Designing a minibinder for a Bacteroides protein

The binder covers a helix and neighbouring loops on a virulence-associated protein E-like domain-containing protein from Bacteroides. The helix displays aliphatic and aromatic side chains among charged ones, and the loops carry several glutamates.

Target sequence: MNKIISPKVYFKNLPEWDGTDHLTAFINRVQTTNQALWIETLTKWLCGMVKSELSGKQCNTLVPLIYGEQFIGKTTFIRSILPRELREFYSEKPIGTYGEEIKPPFGYVMFHSSNMEYPILHEAWCYKEMYGNTQKGTRVPSVIYTTSCEQEECCEPFVYFEVTKQIDNESPVNYEQLYAQIMQKLKDE

Starting binder sequence: MTAEELRRIIRRAIEEGDADMLEALHGLLLDDREFRRVFLALSRAEQREFLERVKESLRERAEQ

Computed backbone of the complex, before any changes:
Amino acid sequence: MNKIISPKVYFKNLPEWDGTDHLTAFINRVQTTNQALWIETLTKWLCGMVKSELSGKQCNTLVPLIYGEQFIGKTTFIRSILPRELREFYSEKPIGTYGEEIKPPFGYVMFHSSNMEYPILHEAWCYKEMYGNTQKGTRVPSVIYTTSCEQEECCEPFVYFEVTKQIDNESPVNYEQLYAQIMQKLKDE
Amino acid sequence: MTAEELRRIIRRAIEEGDADMLEALHGLLLDDREFRRVFLALSRAEQREFLERVKESLRERAEQ
Repeated sequence: MNKIISPKVYFKNLPEWDGTDHLTAFINRVQTTNQALWIETLTKWLCGMVKSELSGKQCNTLVPLIYGEQFIGKTTFIRSILPRELREFYSEKPIGTYGEEIKPPFGYVMFHSSNMEYPILHEAWCYKEMYGNTQKGTRVPSVIYTTSCEQEECCEPFVYFEVTKQIDNESPVNYEQLYAQIMQKLKDE
Repeated sequence: MTAEELRRIIRRAIEEGDADMLEALHGLLLDDREFRRVFLALSRAEQREFLERVKESLRERAEQ
């Protein structure tokens, strides 16, 4: 029989954090023009993603946008955020165009989007999940964006980052310790 | 509905603190394609102001 693992089960059954800063090391694989804000924002985004999976009333409202030229490694980095055990909960399937039915891919942990209209709708869906009375279990995935085109007019609600170097997609990642550190940060809140 | 009409409805709901109207408009944004199309034609500033007031209104109701 195929083993079925849920994101909540994965995060709740991690080993104890070993005390090493795996989180900042992972985030620093990407170098940006505002590295302090990048570390702060992606730390909050990762914590928000995991917190959202642990609770149906928590939603990750941050919307990072990563700008860099083609082949700098943006998409590879995004695809590397989730461990292999959770890869089936990653989506980059295109969503509809302006005016069409645009809904988040409910039930996914994270979603990589290129539809610049979606961030405002993402926020609206998050408020329904966080404060609404729906019984539907319409868990909204965390969303992150990439672009190779400089963005001037779409800064809100994005948190915009410009990549300055080839992204380090070669260094190994200890995913259990990375997410164990995130779980420890959530306990300390 | 036109963008101008929607703009007036939103402005009135915000000025009057009409929580029921804000919640109804939020539901339309999520569920009604034609409303969503008109809403997305508003300026970013108008969209942002509406969502901030919806958040405030929904949070207050949830805390009561």

The binder has 64 residues, so any higher residue number here belongs to the target. At the start, binder helices 2, 3 and 4 meet the target helix between I120 and Y131 and reach the loop residues E101 and E156.

All structures are computer models, and their effects on binding are predicted, not measured. Each step makes one or more mutations in the parent sequence, meaning the best binder design so far.

Step 1. What does R59→E, late in helix 4, do?

Prediction: The ranking stays about the same. Both side chains rest against target Y131, and glutamate adds a hydrogen bond to it. That bond brings no clear gain here, and the mutation is not kept.

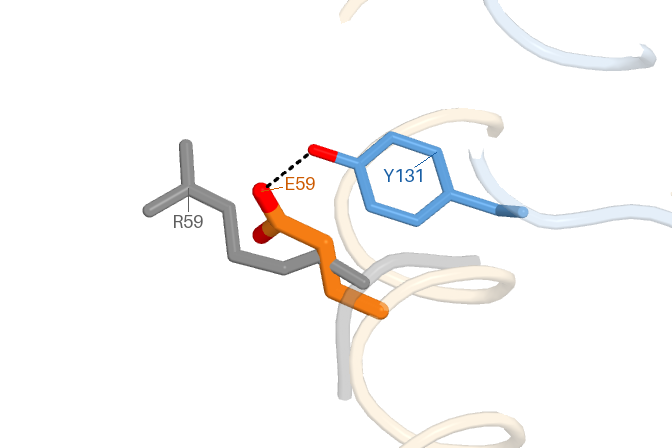
Binder R59→E beside target Y131, with the old side chain in gray, the new one in orange and the target in blue. Here and below, any dashes link polar atoms that lie close in one sampled model; some don't hold up in repeat predictions, and the text doesn't count them.

Step 2. How does H26→E + R36→H + Q47→R fare, spanning helices 2, 3 and 4?

Prediction: It scores far below the parent sequence. In the parent, H26 hydrogen-bonds to the backbone of target A124, R36 forms a salt bridge with E101, and Q47 grazes I120. The variant cannot be placed reliably, so its contacts are unknown and no single mutation can be blamed.

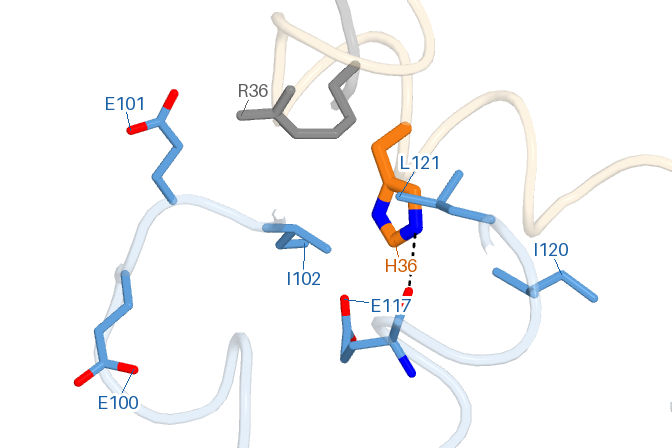
Binder R36→H with target E100, E101, I102, E117, I120 and L121.

Step 3. What follows from L40→F in helix 3?

Prediction: The variant ranks about level with the parent sequence. Leucine only brushes target E117 and I120, whereas the larger ring lies against both and against L121. There seems to be room for bulk but little reward for it, and L40 stays.

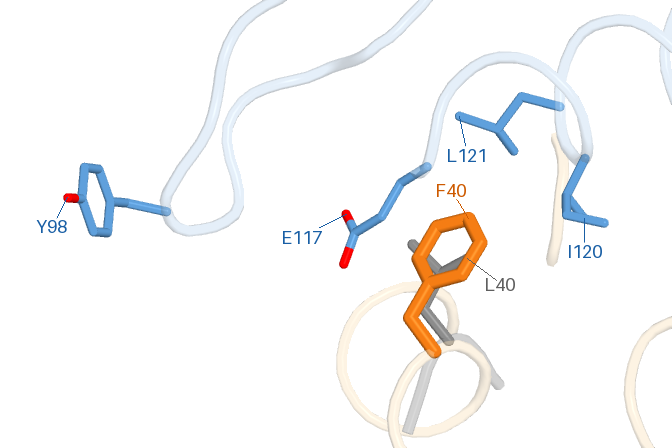
Binder L40→F with target Y98, E117, I120 and L121.

Step 4. Where does H26→L + R36→L, in helices 2 and 3, rank?

Prediction: It ranks worse. Leucine's side chain cannot hydrogen-bond, so position 26 loses its link to the A124 backbone, and position 36 keeps L121 but gives up the E101 salt bridge. Binder L30 also loses contact with K128, and L51 with A124. The fit appears to loosen, though either mutation could be responsible.

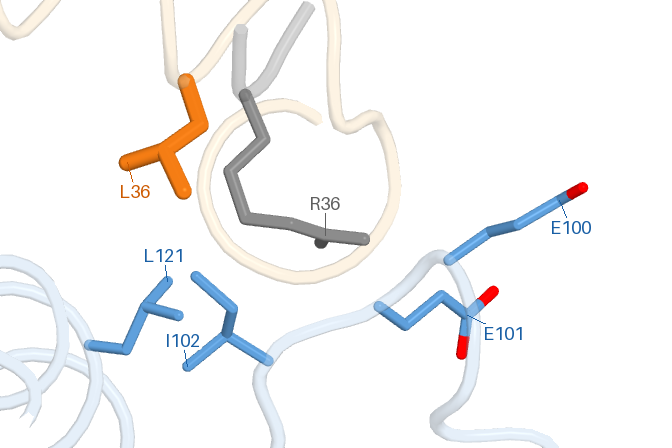
Binder R36→L with target E100, E101, I102 and L121.

Step 5. What happens with R48→M + K55→A, both in helix 4?

Prediction: The pair scores below the parent sequence. R48 had formed salt bridges with target E123 and E156, and K55 had lain against Y127. The variant's placement is uncertain, but losing a positive charge and a long side chain at these sites plausibly costs it.

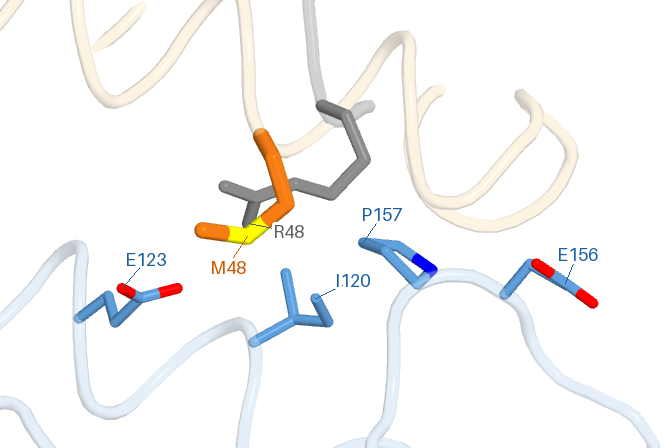
Binder R48→M with target I120, E123, E156 and P157.

Step 6. How does F39→M + K55→R + R59→P, in helices 3 and 4, compare?

Prediction: It ranks far worse. In the parent, F39 skims target I120, while K55 and R59 lean on Y127 and Y131. No dependable complex emerges for the variant. Proline may disrupt helix 4, but its effect is not separated from the others.

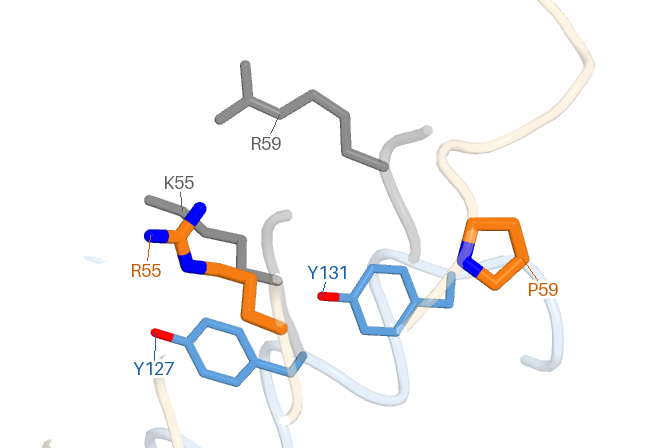
Binder K55→R + R59→P with target Y127 and Y131.

Step 7. What comes of D20→P + R59→E, in helices 2 and 4?

Prediction: This design ranks better and becomes the parent sequence. E59 again keeps the packing against target Y131 and adds a hydrogen bond. Since R59→E alone changed little, D20→P seems to contribute, by itself or together with it. Contacts do not explain how, as neither residue at 20 steadily touches the target.

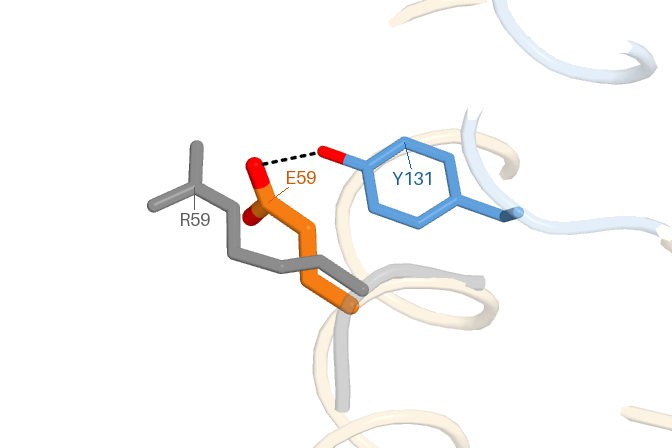
Binder R59→E with target Y131.

Step 8. How does R33→S + K55→W + E59→F, in helices 3 and 4, score?

Prediction: Far below the parent sequence. The mutations replace R33, which hydrogen-bonds to the target G99 backbone, K55 on Y127, and E59, which hydrogen-bonds to Y131. Large rings might crowd the tyrosines, but without a trustworthy placement that remains a guess.

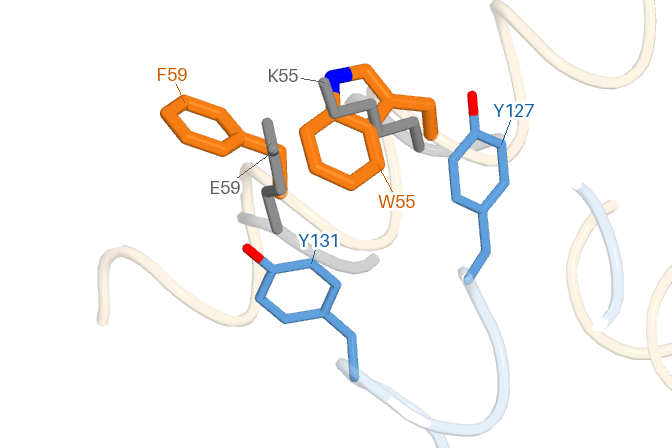
Binder K55→W + E59→F with target Y127 and Y131.

Step 9. What is the effect of R33→Q in helix 3?

Prediction: The design ranks worse. The shorter, neutral glutamine rests on target E101 and does not keep the bond to the G99 backbone. Elsewhere, R36 gains a hydrogen bond to the I102 backbone, while binder E52 comes close to target E156. Repulsion between those acids may be part of the cost.

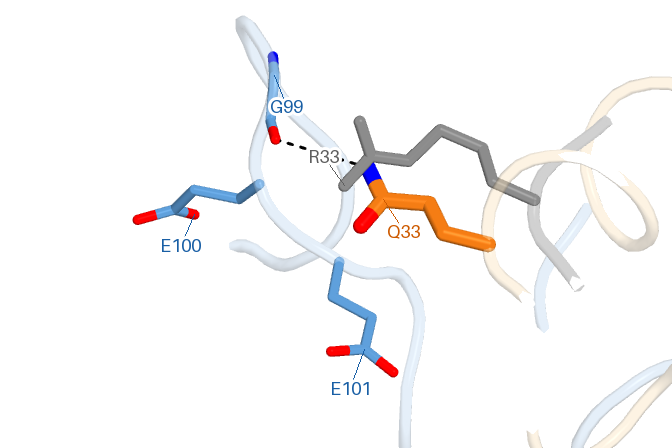
Binder R33→Q with target G99, E100 and E101.

Step 10. Where does R44→K + R48→Q + E59→I, all in helix 4, land?

Prediction: It scores far below the parent sequence. Position 44 shifts its light contact from target E156 to M116 and E117. Q48 replaces the E156 salt bridge with packing and a backbone hydrogen bond, and I59 touches Y131 without bonding to it. H26 also loses packing against A124, and L40 against E117. Weaker charge pairing is one likely contributor.

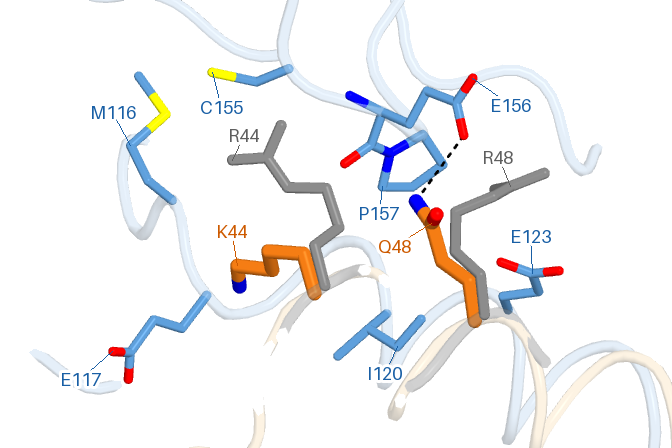
Binder R48→Q + R44→K with target M116, E117, I120, E123, C155, E156 and P157.

Step 11. What does E59→I, in helix 4, do alone?

Prediction: It ranks worse. Isoleucine keeps the packing against target Y131 but loses the hydrogen bond, and L40 slips off E117. A polar partner for the tyrosine seems useful in this parent. The drop is smaller than in step 10, suggesting that the mutations at 44 and 48 together added to that loss.

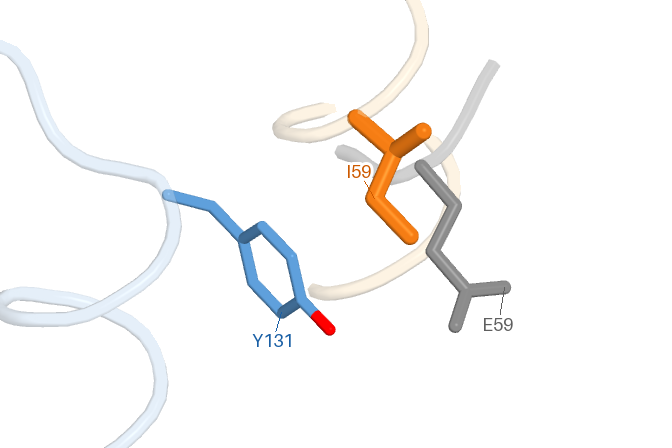
Binder E59→I with target Y131.

Step 12. How does R44→P + L58→R + Q64→R, in helix 4 and the tail, fare?

Prediction: The variant ranks far worse. In the parent, R44 is at the edge of target E156, L58 sits against Y131, and Q64 has no lasting contact. The new arrangement is unresolved. Proline could distort the backbone, or a charge could be unwelcome at the leucine's packing site.

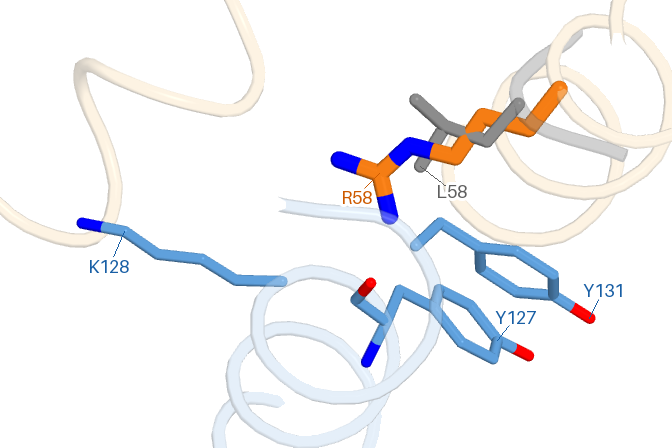
Binder L58→R, overlaid on the parent's pose, with target Y127, K128 and Y131.

Step 13. What happens with R36→Q in helix 3?

Prediction: It scores above the parent sequence and is carried forward. Arginine paired with target E101 and touched L121, whereas glutamine nestles against I102 and hydrogen-bonds to its backbone. A shorter, neutral amide apparently suits this loop well enough to outweigh a lost salt bridge.

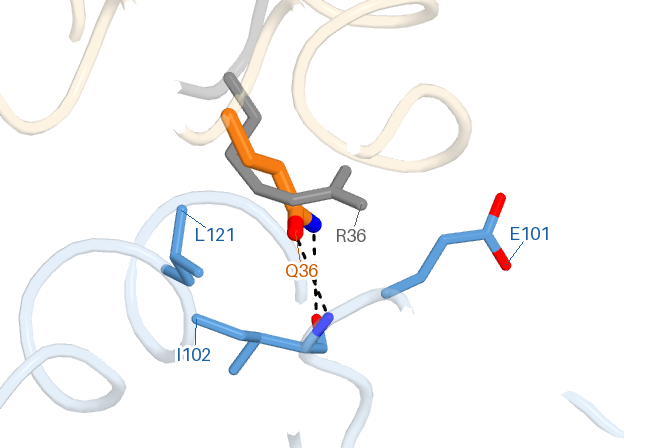
Binder R36→Q with target E101, I102 and L121.

Step 14. How does L40→A + K55→W, in helices 3 and 4, compare?

Prediction: This pair ranks far worse. L40 had rested on target E117 and K55 on Y127, and the variant finds no convincing position. Tryptophan at 55 also featured in step 8, which makes it a suspect, but trimming L40 may matter too.

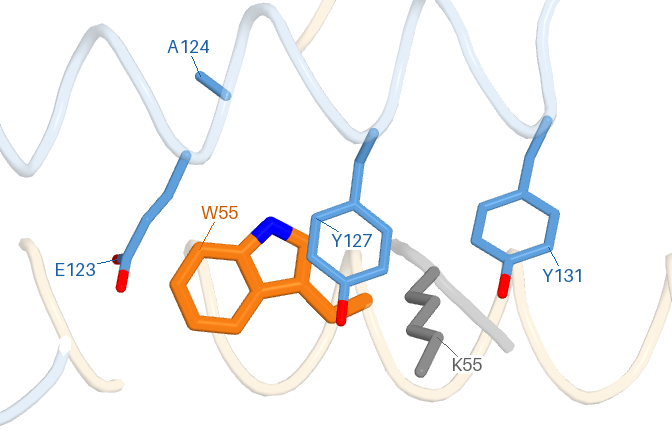
Binder K55→W with target E123, A124, Y127 and Y131.

Step 15. What follows from R33→P + A41→E + K55→R, in helices 3 and 4?

Prediction: The combination ranks better and is the new parent sequence. P33 retains contact with target E101 while giving up arginine's backbone bonds to G99 and E100. R55 lies on Y127 as lysine did, and position 41 has no steady contact before or after. Q36 and L40 both gain packing against L121, while R44 loses it against C155. Helix 3 may be better seated, but no mutation can take sole credit.

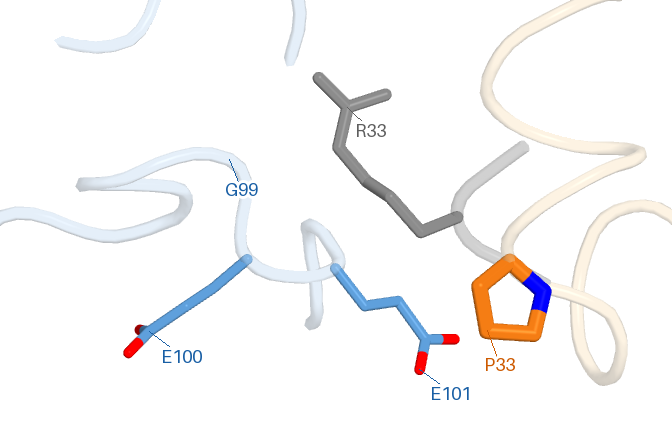
Binder R33→P with target G99, E100 and E101.

Step 16. Where does L30→V + D31→I + A62→P, in helices 2 and 4, rank?

Prediction: It scores far below the parent sequence. Valine keeps target W125 and K128 but loses A124, which L29 now touches. The faint contacts of D31 with K128 and A62 with Y131 vanish, and Q36 loses its I102 hydrogen bond and L121 packing. Valine and proline favor helices less than the residues they replace, which may unsettle the interface.

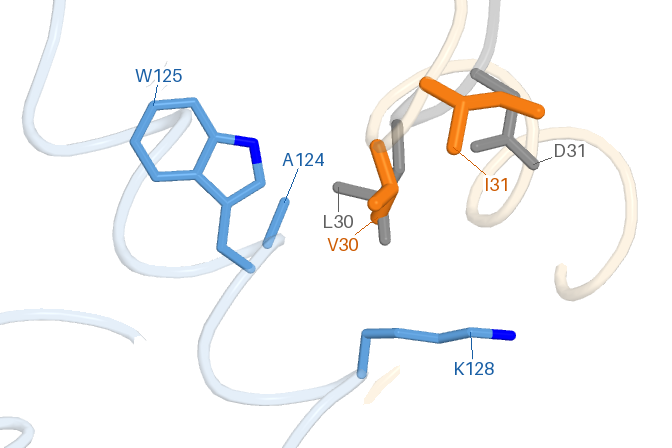
Binder L30→V + D31→I with target A124, W125 and K128.

Step 17. What comes of L29→I + P33→Y + L51→V, across helices 2, 3 and 4?

Prediction: The ranking is essentially unchanged, so the parent sequence stays. I29 nearly loses target L121, Y33 extends from E101 onto G99 and E100, and V51 adds Y127 to I120, E123 and A124. Binder D31 gains salt bridges with K103 and K128, while H26 leaves Y127. The gains and losses may cancel.

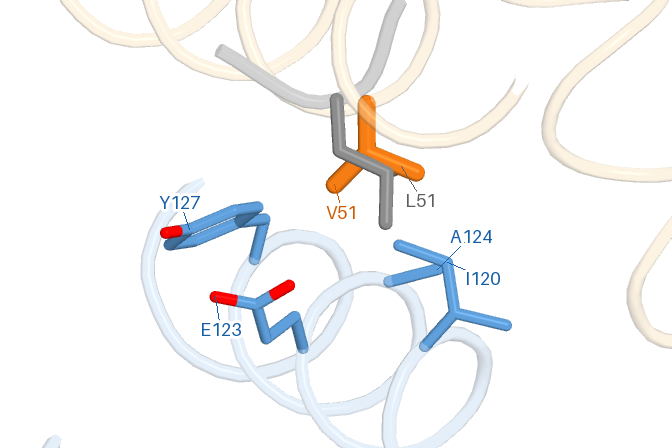
Binder L51→V with target I120, E123, A124 and Y127.

Step 18. What is the effect of L30→P in helix 2?

Prediction: The design ranks far worse. Leucine had fitted against target A124, W125 and K128, and the variant has no reliable placement. Proline lacks both leucine's reach and the backbone NH that supports a helix, so it probably harms packing and local structure alike.

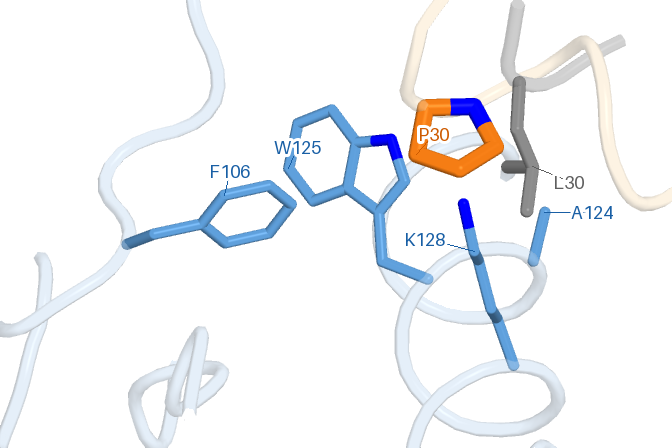
Binder L30→P with target F106, A124, W125 and K128.

The best design overall comes from step 15 and carries D20→P + R33→P + R36→Q + A41→E + K55→R + R59→E. It ranks far better than the start, and its interface is predicted with confidence.

Final binder sequence: MTAEELRRIIRRAIEEGDAPMLEALHGLLLDDPEFQRVFLELSRAEQREFLERVRESLEERAEQ

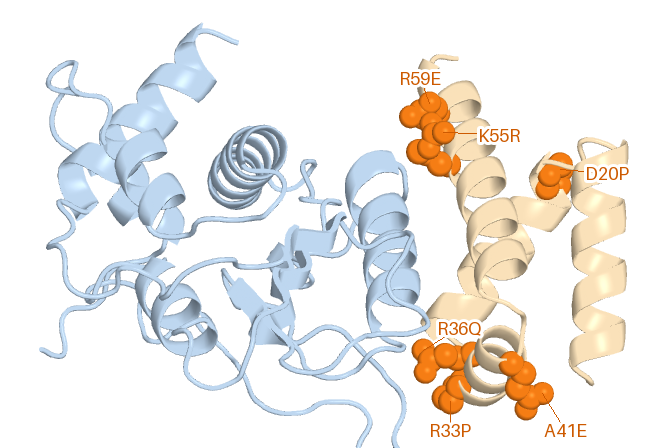
The whole final complex, with the target in pale blue, the binder in pale orange and side chains that differ from the start as orange spheres.

Against this target, the predictions favor nonpolar side chains along its helix: binder L29 and L40 against L121, L30 against A124, W125 and K128, L51 against I120, E123 and A124, and L58 against Y131. Phenylalanine is tolerated at 40, although extra contacts alone do not ensure a better rank.

Around this core, they favor well-placed polar groups. Single mutations support glutamine at 36, bonding to the target I102 backbone, and glutamate over isoleucine at 59, bonding to Y131. Grouped mutations give weaker support for histidine at 26 by the A124 backbone, arginine at 48 by E123 and E156, and a long, positively charged side chain at 55 along Y127.

The predictions argue against proline at 30 and glutamine at 33 and, less directly, against tryptophan at 55, a neutral residue at 48 and proline in helix 4. Proline needs judging site by site, since the best design carries it at both 20 and 33.